Changing a minibinder against a bacterial CoA-binding domain protein

The target is a bacterial CoA-binding domain protein: MFGAIGRRLDDEEMRRILAQCKAIAIVGLSPRAERDSNMVARYLQGAGYQIIPINPAEESILGQRCYPDLLSVPQHIDIVDVFRRPDAVGPIASQAVACGAGALWLQLGVSNQPAEDQARAAGLAVISDSCIKVEHMRLLGRANDALL

The starting binder is: MDRDERRREILLDILQYLIQYFKQARREARRNRRGRGERRFIDRILRILFRLYFRYFRYYDDDYD

Computed backbone of the complex, before any changes:
Amino acid sequence: MFGAIGRRLDDEEMRRILAQCKAIAIVGLSPRAERDSNMVARYLQGAGYQIIPINPAEESILGQRCYPDLLSVPQHIDIVDVFRRPDAVGPIASQAVACGAGALWLQLGVSNQPAEDQARAAGLAVISDSCIKVEHMRLLGRANDALL
Amino acid sequence: MDRDERRREILLDILQYLIQYFKQARREARRNRRGRGERRFIDRILRILFRLYFRYFRYYDDDYD
């Protein structure tokens, strides 16, 4: 069995997580429309998810109130989606565990093996170095962009 | 929507798709015992794609701008 430790979730598991999810906290969501995090957030809003921006420097992004960290969010979070430097992931993973999130999703270029191992050990599903928008289009099949 | 914004969104979609496509191809090449030349080619493509991605759509120090 190749890559058993640290292996990526299979498609059925990812599909289930995305299909059952209601609320996604996006850590490092930028208010700038040209940034990947903003474009991904807009896609997810259009797909029907509630977006919870985690950004201590902004009051609101995309019509949603910003929170400075995951622990300040007054509602349940299904997916913690991370657009931060890899060395910032440790504390974020700890907060995702503490707030009872179902999944930790580290975006393209983001991975941190110790933090990923910690989250998995606590029972979270972990996806790393992957774009949630690309996986949503591929697995749930909504946007024409997948046909390019 | 501004034409330039549309072009940037299309570029990002293509870039993200290609990155994930070649990451999958790399995983498959490792599983199938493909030659080291094929894996090196895929790694080179991924490096180029990630450079473009970070250059235009992510910031190195882009925490909360």

Every structure and outcome here reflects a computer prediction of the interface, and none comes from an experiment.

What does Arg8Gln+Leu12Arg do to the starting binder, whose Arg8 hydrogen-bonds to the backbone of target Glu34 and whose Leu12 rests on target Asp36 and Met39? The calculation strongly disfavors it and finds no reliable bound arrangement. Putting a charge against Met39 may be costly, but either change could be responsible. The start remains the incumbent, the best design so far.

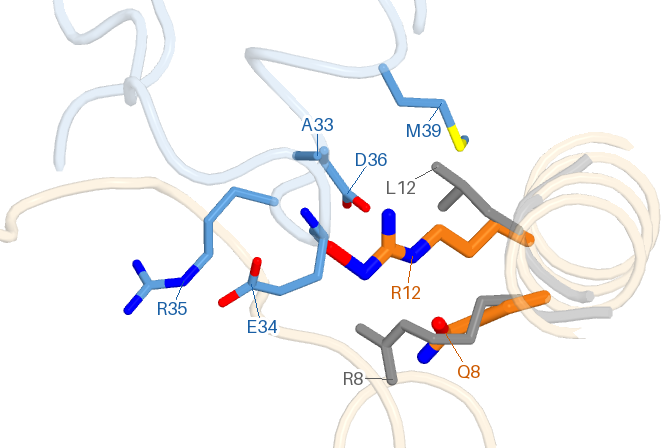
Arg8Gln+Leu12Arg, with old side chains gray, new ones orange, and target residues including Glu34, Asp36 and Met39 blue. In every panel, a dashed line is a polar contact in that particular model; some don't hold up in repeat predictions, and the text doesn't count them.

How does Gln16Met+Phe41Arg fare, when Gln16 hydrogen-bonds to target Asp36 and touches Leu108 and Cys131, while Phe41 has no lasting contact? It is expected to enhance affinity greatly and becomes the incumbent. Met16 gives up the hydrogen bond and nestles among target Leu108, Cys131 and Val134, while binder Arg58 gains a salt bridge to Asp36. Methionine probably suits this nonpolar patch, though Arg41, still without steady contact, could contribute.

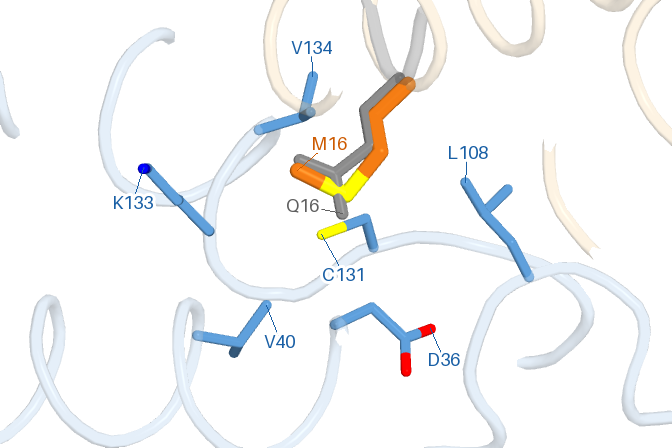
Gln16Met with target Asp36, Leu108, Cys131 and Val134.

What about Gln20Arg, replacing a glutamine that touches target Leu108, Ser130 and Val134 and hydrogen-bonds to Glu135 and the Cys131 backbone? The calculation favors it, and it is carried forward. Arg20 forms a salt bridge with target Glu135, which apparently outweighs the nearby like charge of target Arg138.

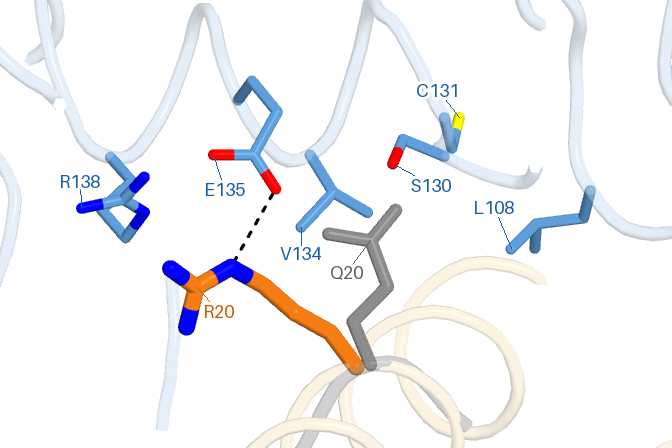
Gln20Arg with target Cys131, Glu135 and Arg138.

Does Tyr60Glu matter, in the binder's tail where the ring lies against target Arg84 and Arg85? Predicted affinity hardly moves, so the incumbent stays. Glu60 finds no steady partner despite those positive charges, suggesting that the ring's contacts are dispensable.

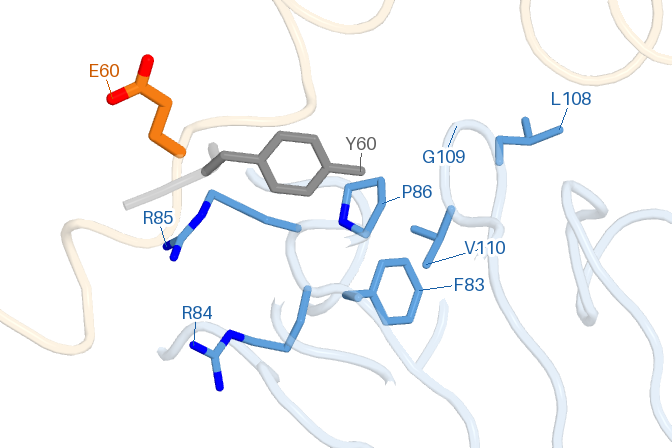
Tyr60Glu with target Arg84 and Arg85.

What follows from Tyr17Asn+Asp62Pro, given that Tyr17 grazes target Val134 and Asp62 pairs with target Arg85? The calculation has no clear preference, and neither change is kept. Asn17 settles against Val134, while Pro62 loses the salt bridge, which may be worth little on an exposed tail.

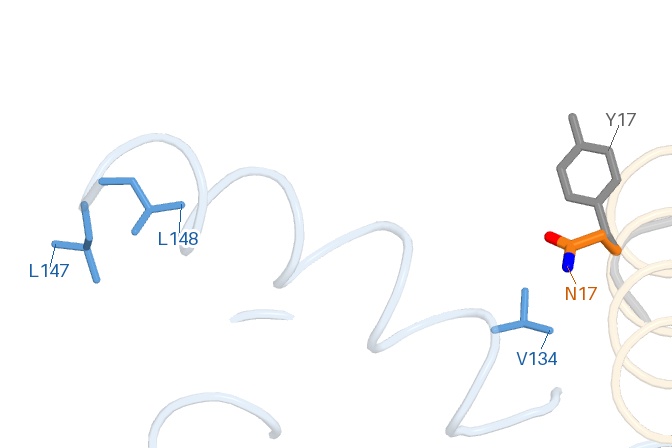
Tyr17Asn with target Val134, Leu147 and Leu148.

What does Glu5Leu do at a first-helix position with no stable target contact? Expected affinity is about the same, and the incumbent holds. Leu5 reaches target Ala33, but binder Phe57 leaves target Met39, perhaps an even trade.

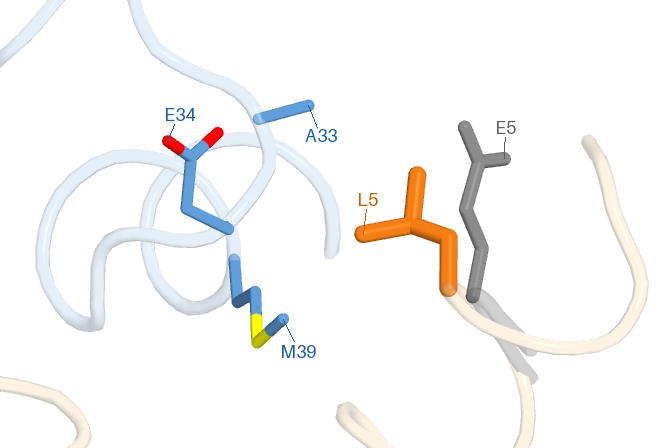
Glu5Leu with target Ala33, Glu34 and Met39.

How does Lys23Asn fare, when the lysine makes a salt bridge with target Asp129 and a hydrogen bond to its backbone? It is expected to reduce affinity, so Lys23 stays. Asn23 still hydrogen-bonds to Asp129, but a short, neutral amide probably cannot replace the charge pairing.

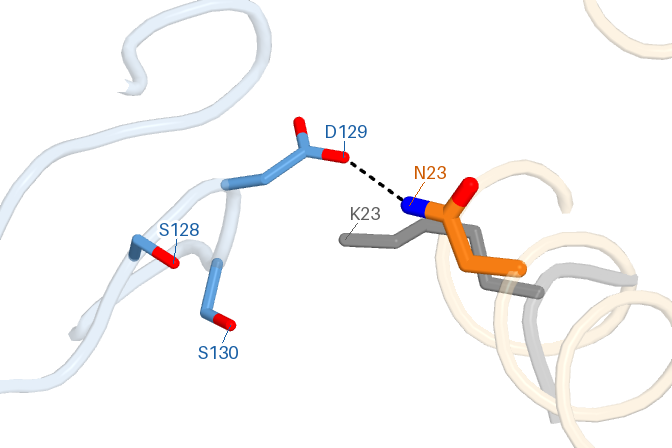
Lys23Asn with target Ser128, Asp129 and Ser130.

What about Arg8Leu+Tyr17Phe, where Arg8 engages target Glu34 and Met39 and Tyr17 only brushes target Val134? The design comes out level in the calculation and is set aside. Leu8 makes only glancing contact, whereas Phe17 lies against target Val134 and Met137. A loss and a gain may cancel, or both may be small.

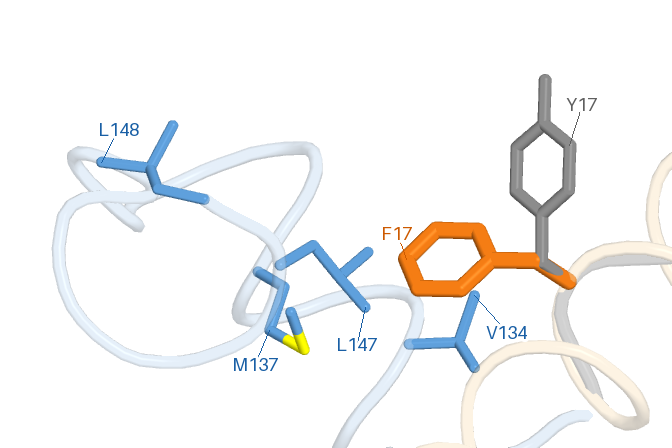
Tyr17Phe with target Val134 and Met137.

What comes of Glu5Leu+Tyr17Met+Tyr60Asp, with Glu5 unengaged, Tyr17 skimming target Val134 and Tyr60 against target Arg84 and Arg85? This combination is favored by the calculation and becomes the incumbent. Leu5 meets target Ala33, Met17 covers target Val134 and Met137, and Asp60 has no steady partner. Added nonpolar contact may help, but no single change can take the credit: Glu5Leu alone is neutral, and Phe17 reaches the same residues in a design that gains nothing.

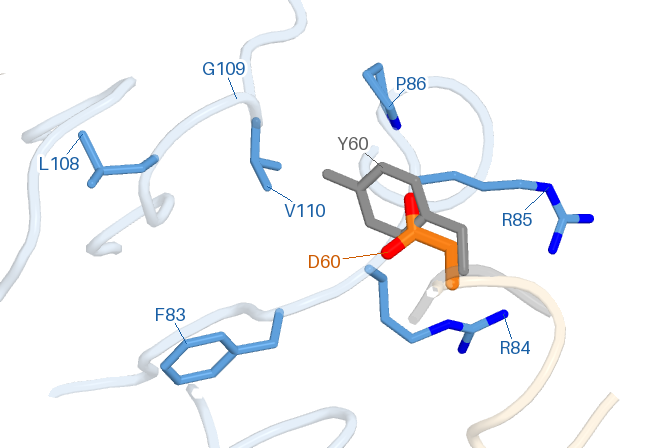
Tyr60Asp with target Arg84 and Arg85.

How does Glu9Leu+Arg20Lys+Tyr53Trp compare, when Glu9 pairs with target Arg42, Arg20 pairs with target Glu135, and Tyr53 in the second helix contacts target Asp36 and Leu108? A large drop in affinity is predicted, and the design is discarded. Leu9 loses its salt bridge, Lys20 keeps its own, and Trp53 retains a hydrogen bond to Asp36 while reaching target Gly109. Binder Met17, Phe54 and Arg58 each lose some packing, so the bulkier ring might disturb the fit, although the cause is not isolated.

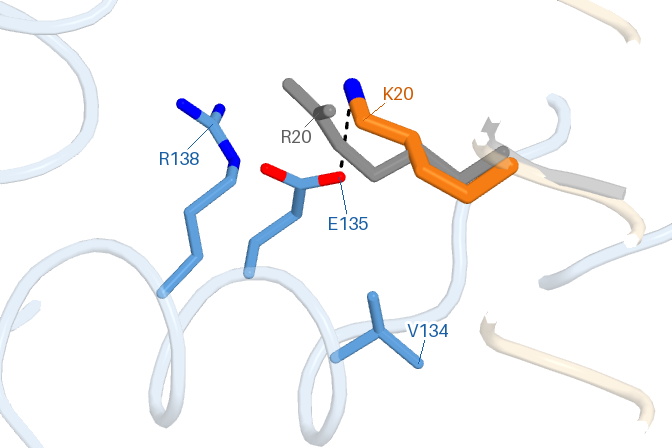
Arg20Lys with target Val134, Glu135 and Arg138.

What happens when Phe50Tyr adds a hydroxyl to a ring resting on target Leu108? Predicted affinity is essentially unchanged, and Phe50 stays. Tyr50 keeps that contact and hydrogen-bonds to target Asp129, a bond that may merely replace one with water.

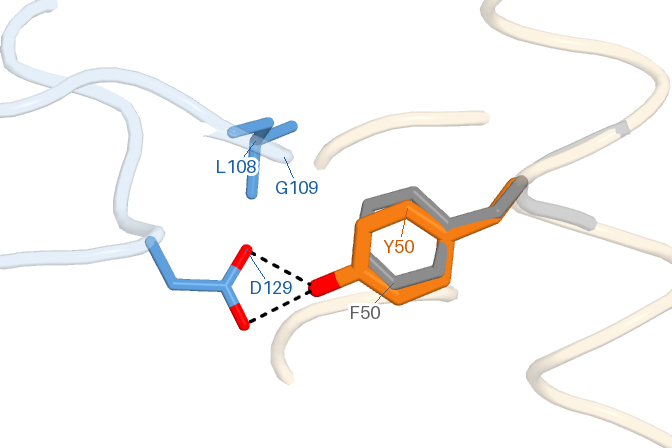
Phe50Tyr with target Leu108, Gly109 and Asp129.

And Glu9Met+Phe50Tyr, which changes that same ring along with the glutamate touching target Met39 and Arg42? Again the calculation sees little difference, leaving the incumbent in place. Tyr50 bonds to target Asp129 as before, and Met9 stays on Met39 without the salt bridge. Since Phe50Tyr alone is neutral, that bridge appears dispensable.

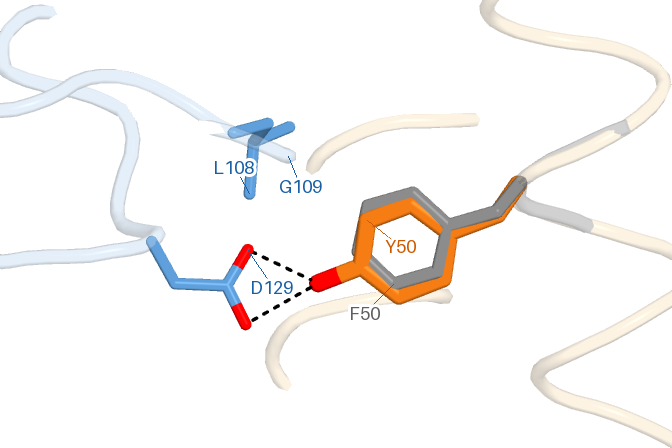
Phe50Tyr, from the paired change, with target Leu108 and Asp129.

What do the smaller side chains of Glu9Asp+Tyr53His do, where Glu9 meets target Met39 and Arg42 and Tyr53 spans target Asp36 and Leu108? They are expected to reduce affinity and are not adopted. Asp9 keeps both partners, and His53 hydrogen-bonds to Asp36 but no longer reaches Leu108. Binder Arg8 also loses its bond to the target Glu34 backbone and its contact with Met39. Losses at either site could explain the result.

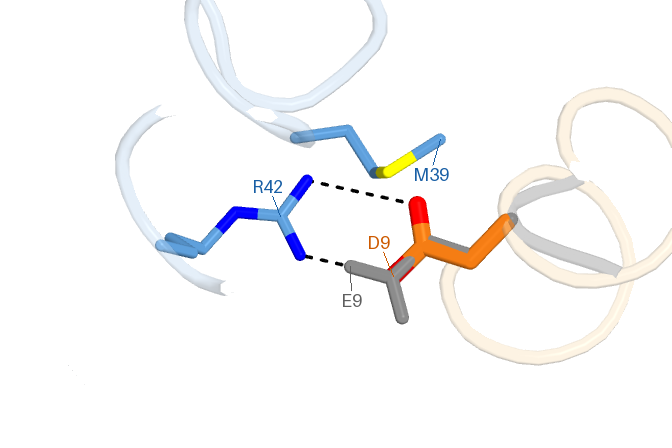
Glu9Asp with target Met39 and Arg42.

What about Lys23Met+Arg30Ile+Arg58Tyr, when Lys23 pairs with target Asp129, Arg30 has no regular partner, and Arg58 links target Asp36 with the Leu108 backbone? It is heavily disfavored by the calculation, so the incumbent stands. No dependable complex emerges to inspect. Removing positive charges that face target aspartates is a plausible cause, consistent with Lys23Asn.

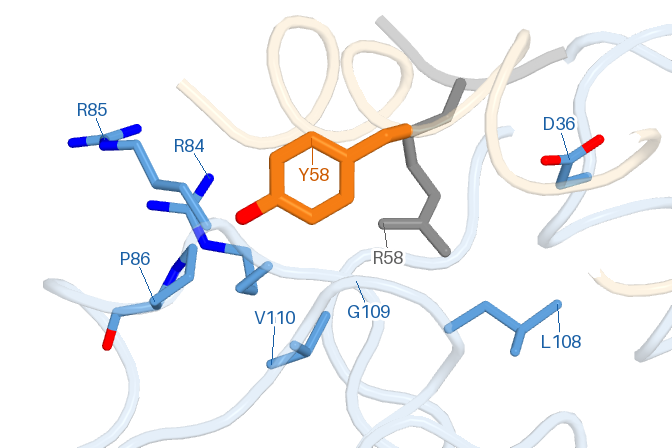
Arg58Tyr with target Asp36, Arg84 and Leu108.

Does Tyr64Gln make a difference, given that the tyrosine leans on target Pro56 and hydrogen-bonds to target Arg84? Computed affinity stays roughly level, and the change is not kept. Gln64 has no persistent contact, while binder Asp62 picks up a salt bridge with target Arg85. The tail seems able to exchange one contact for another.

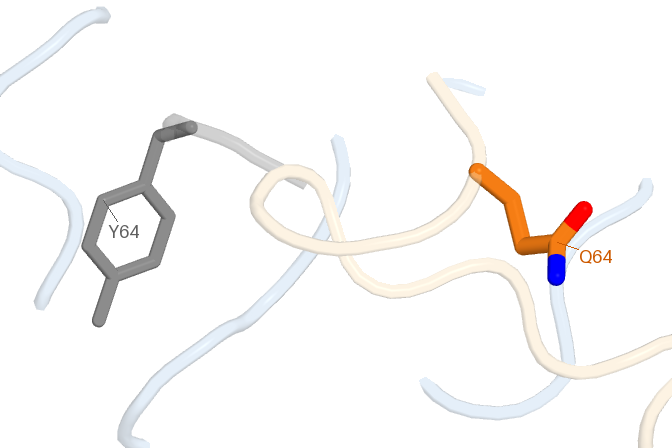
Tyr64Gln, with the old binder overlaid on the new pose and no target residue near enough to draw.

How does Asp13Arg+Lys23Tyr fare, with Asp13 paired to target Lys133 and Lys23 to target Asp129? Affinity is expected to fall sharply, and the incumbent remains. The binder cannot be placed with confidence. Arg13 would probably face a like charge, and Tyr23 cannot form a salt bridge, but their effects are not separated.

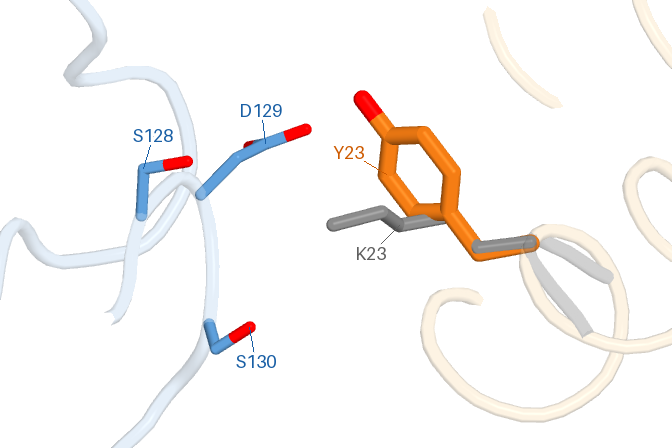
Lys23Tyr, overlaid on the incumbent's pose, with target Ser128, Asp129 and Ser130.

The best design overall carries Glu5Leu+Gln16Met+Tyr17Met+Gln20Arg+Phe41Arg+Tyr60Asp. It has a confidently predicted interface and is strongly favored over the start: MDRDLRRREILLDILMMLIRYFKQARREARRNRRGRGERRRIDRILRILFRLYFRYFRYDDDDYD

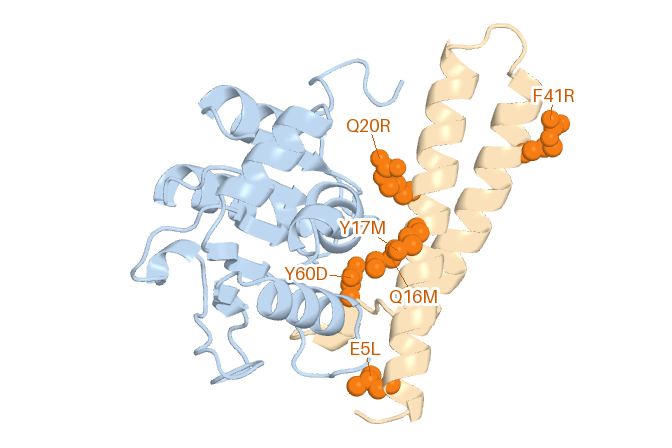
The final complex, with the target pale blue, the binder pale orange, and side chains that differ from the start as orange spheres.

Against this target, the predictions favor a nonpolar center bordered by matched charges. Methionine at binder position 16 suits target Leu108, Cys131 and Val134, and binder Ile19, Phe50 and Tyr53 also surround Leu108. Binder Leu12 covers target Met39, while Met17 and Leu5 extend the nonpolar contact, though they are favored only as part of a combination.

Around that center, the clearest preferences are for arginine at binder position 20, facing target Glu135, and lysine at 23, facing target Asp129. The favored designs also keep binder Asp13 opposite target Lys133, and binder Tyr53 and Arg58 on target Asp36.

The predictions argue against removing the charge at position 23. With less certainty, because these changes come in groups, they also discourage arginine at 12 or 13, tryptophan or histidine at 53, and tyrosine at 58. The salt bridge from binder position 9, an extra hydrogen bond from 50 and the tail contacts at 60, 62 and 64 appear to add little to predicted affinity.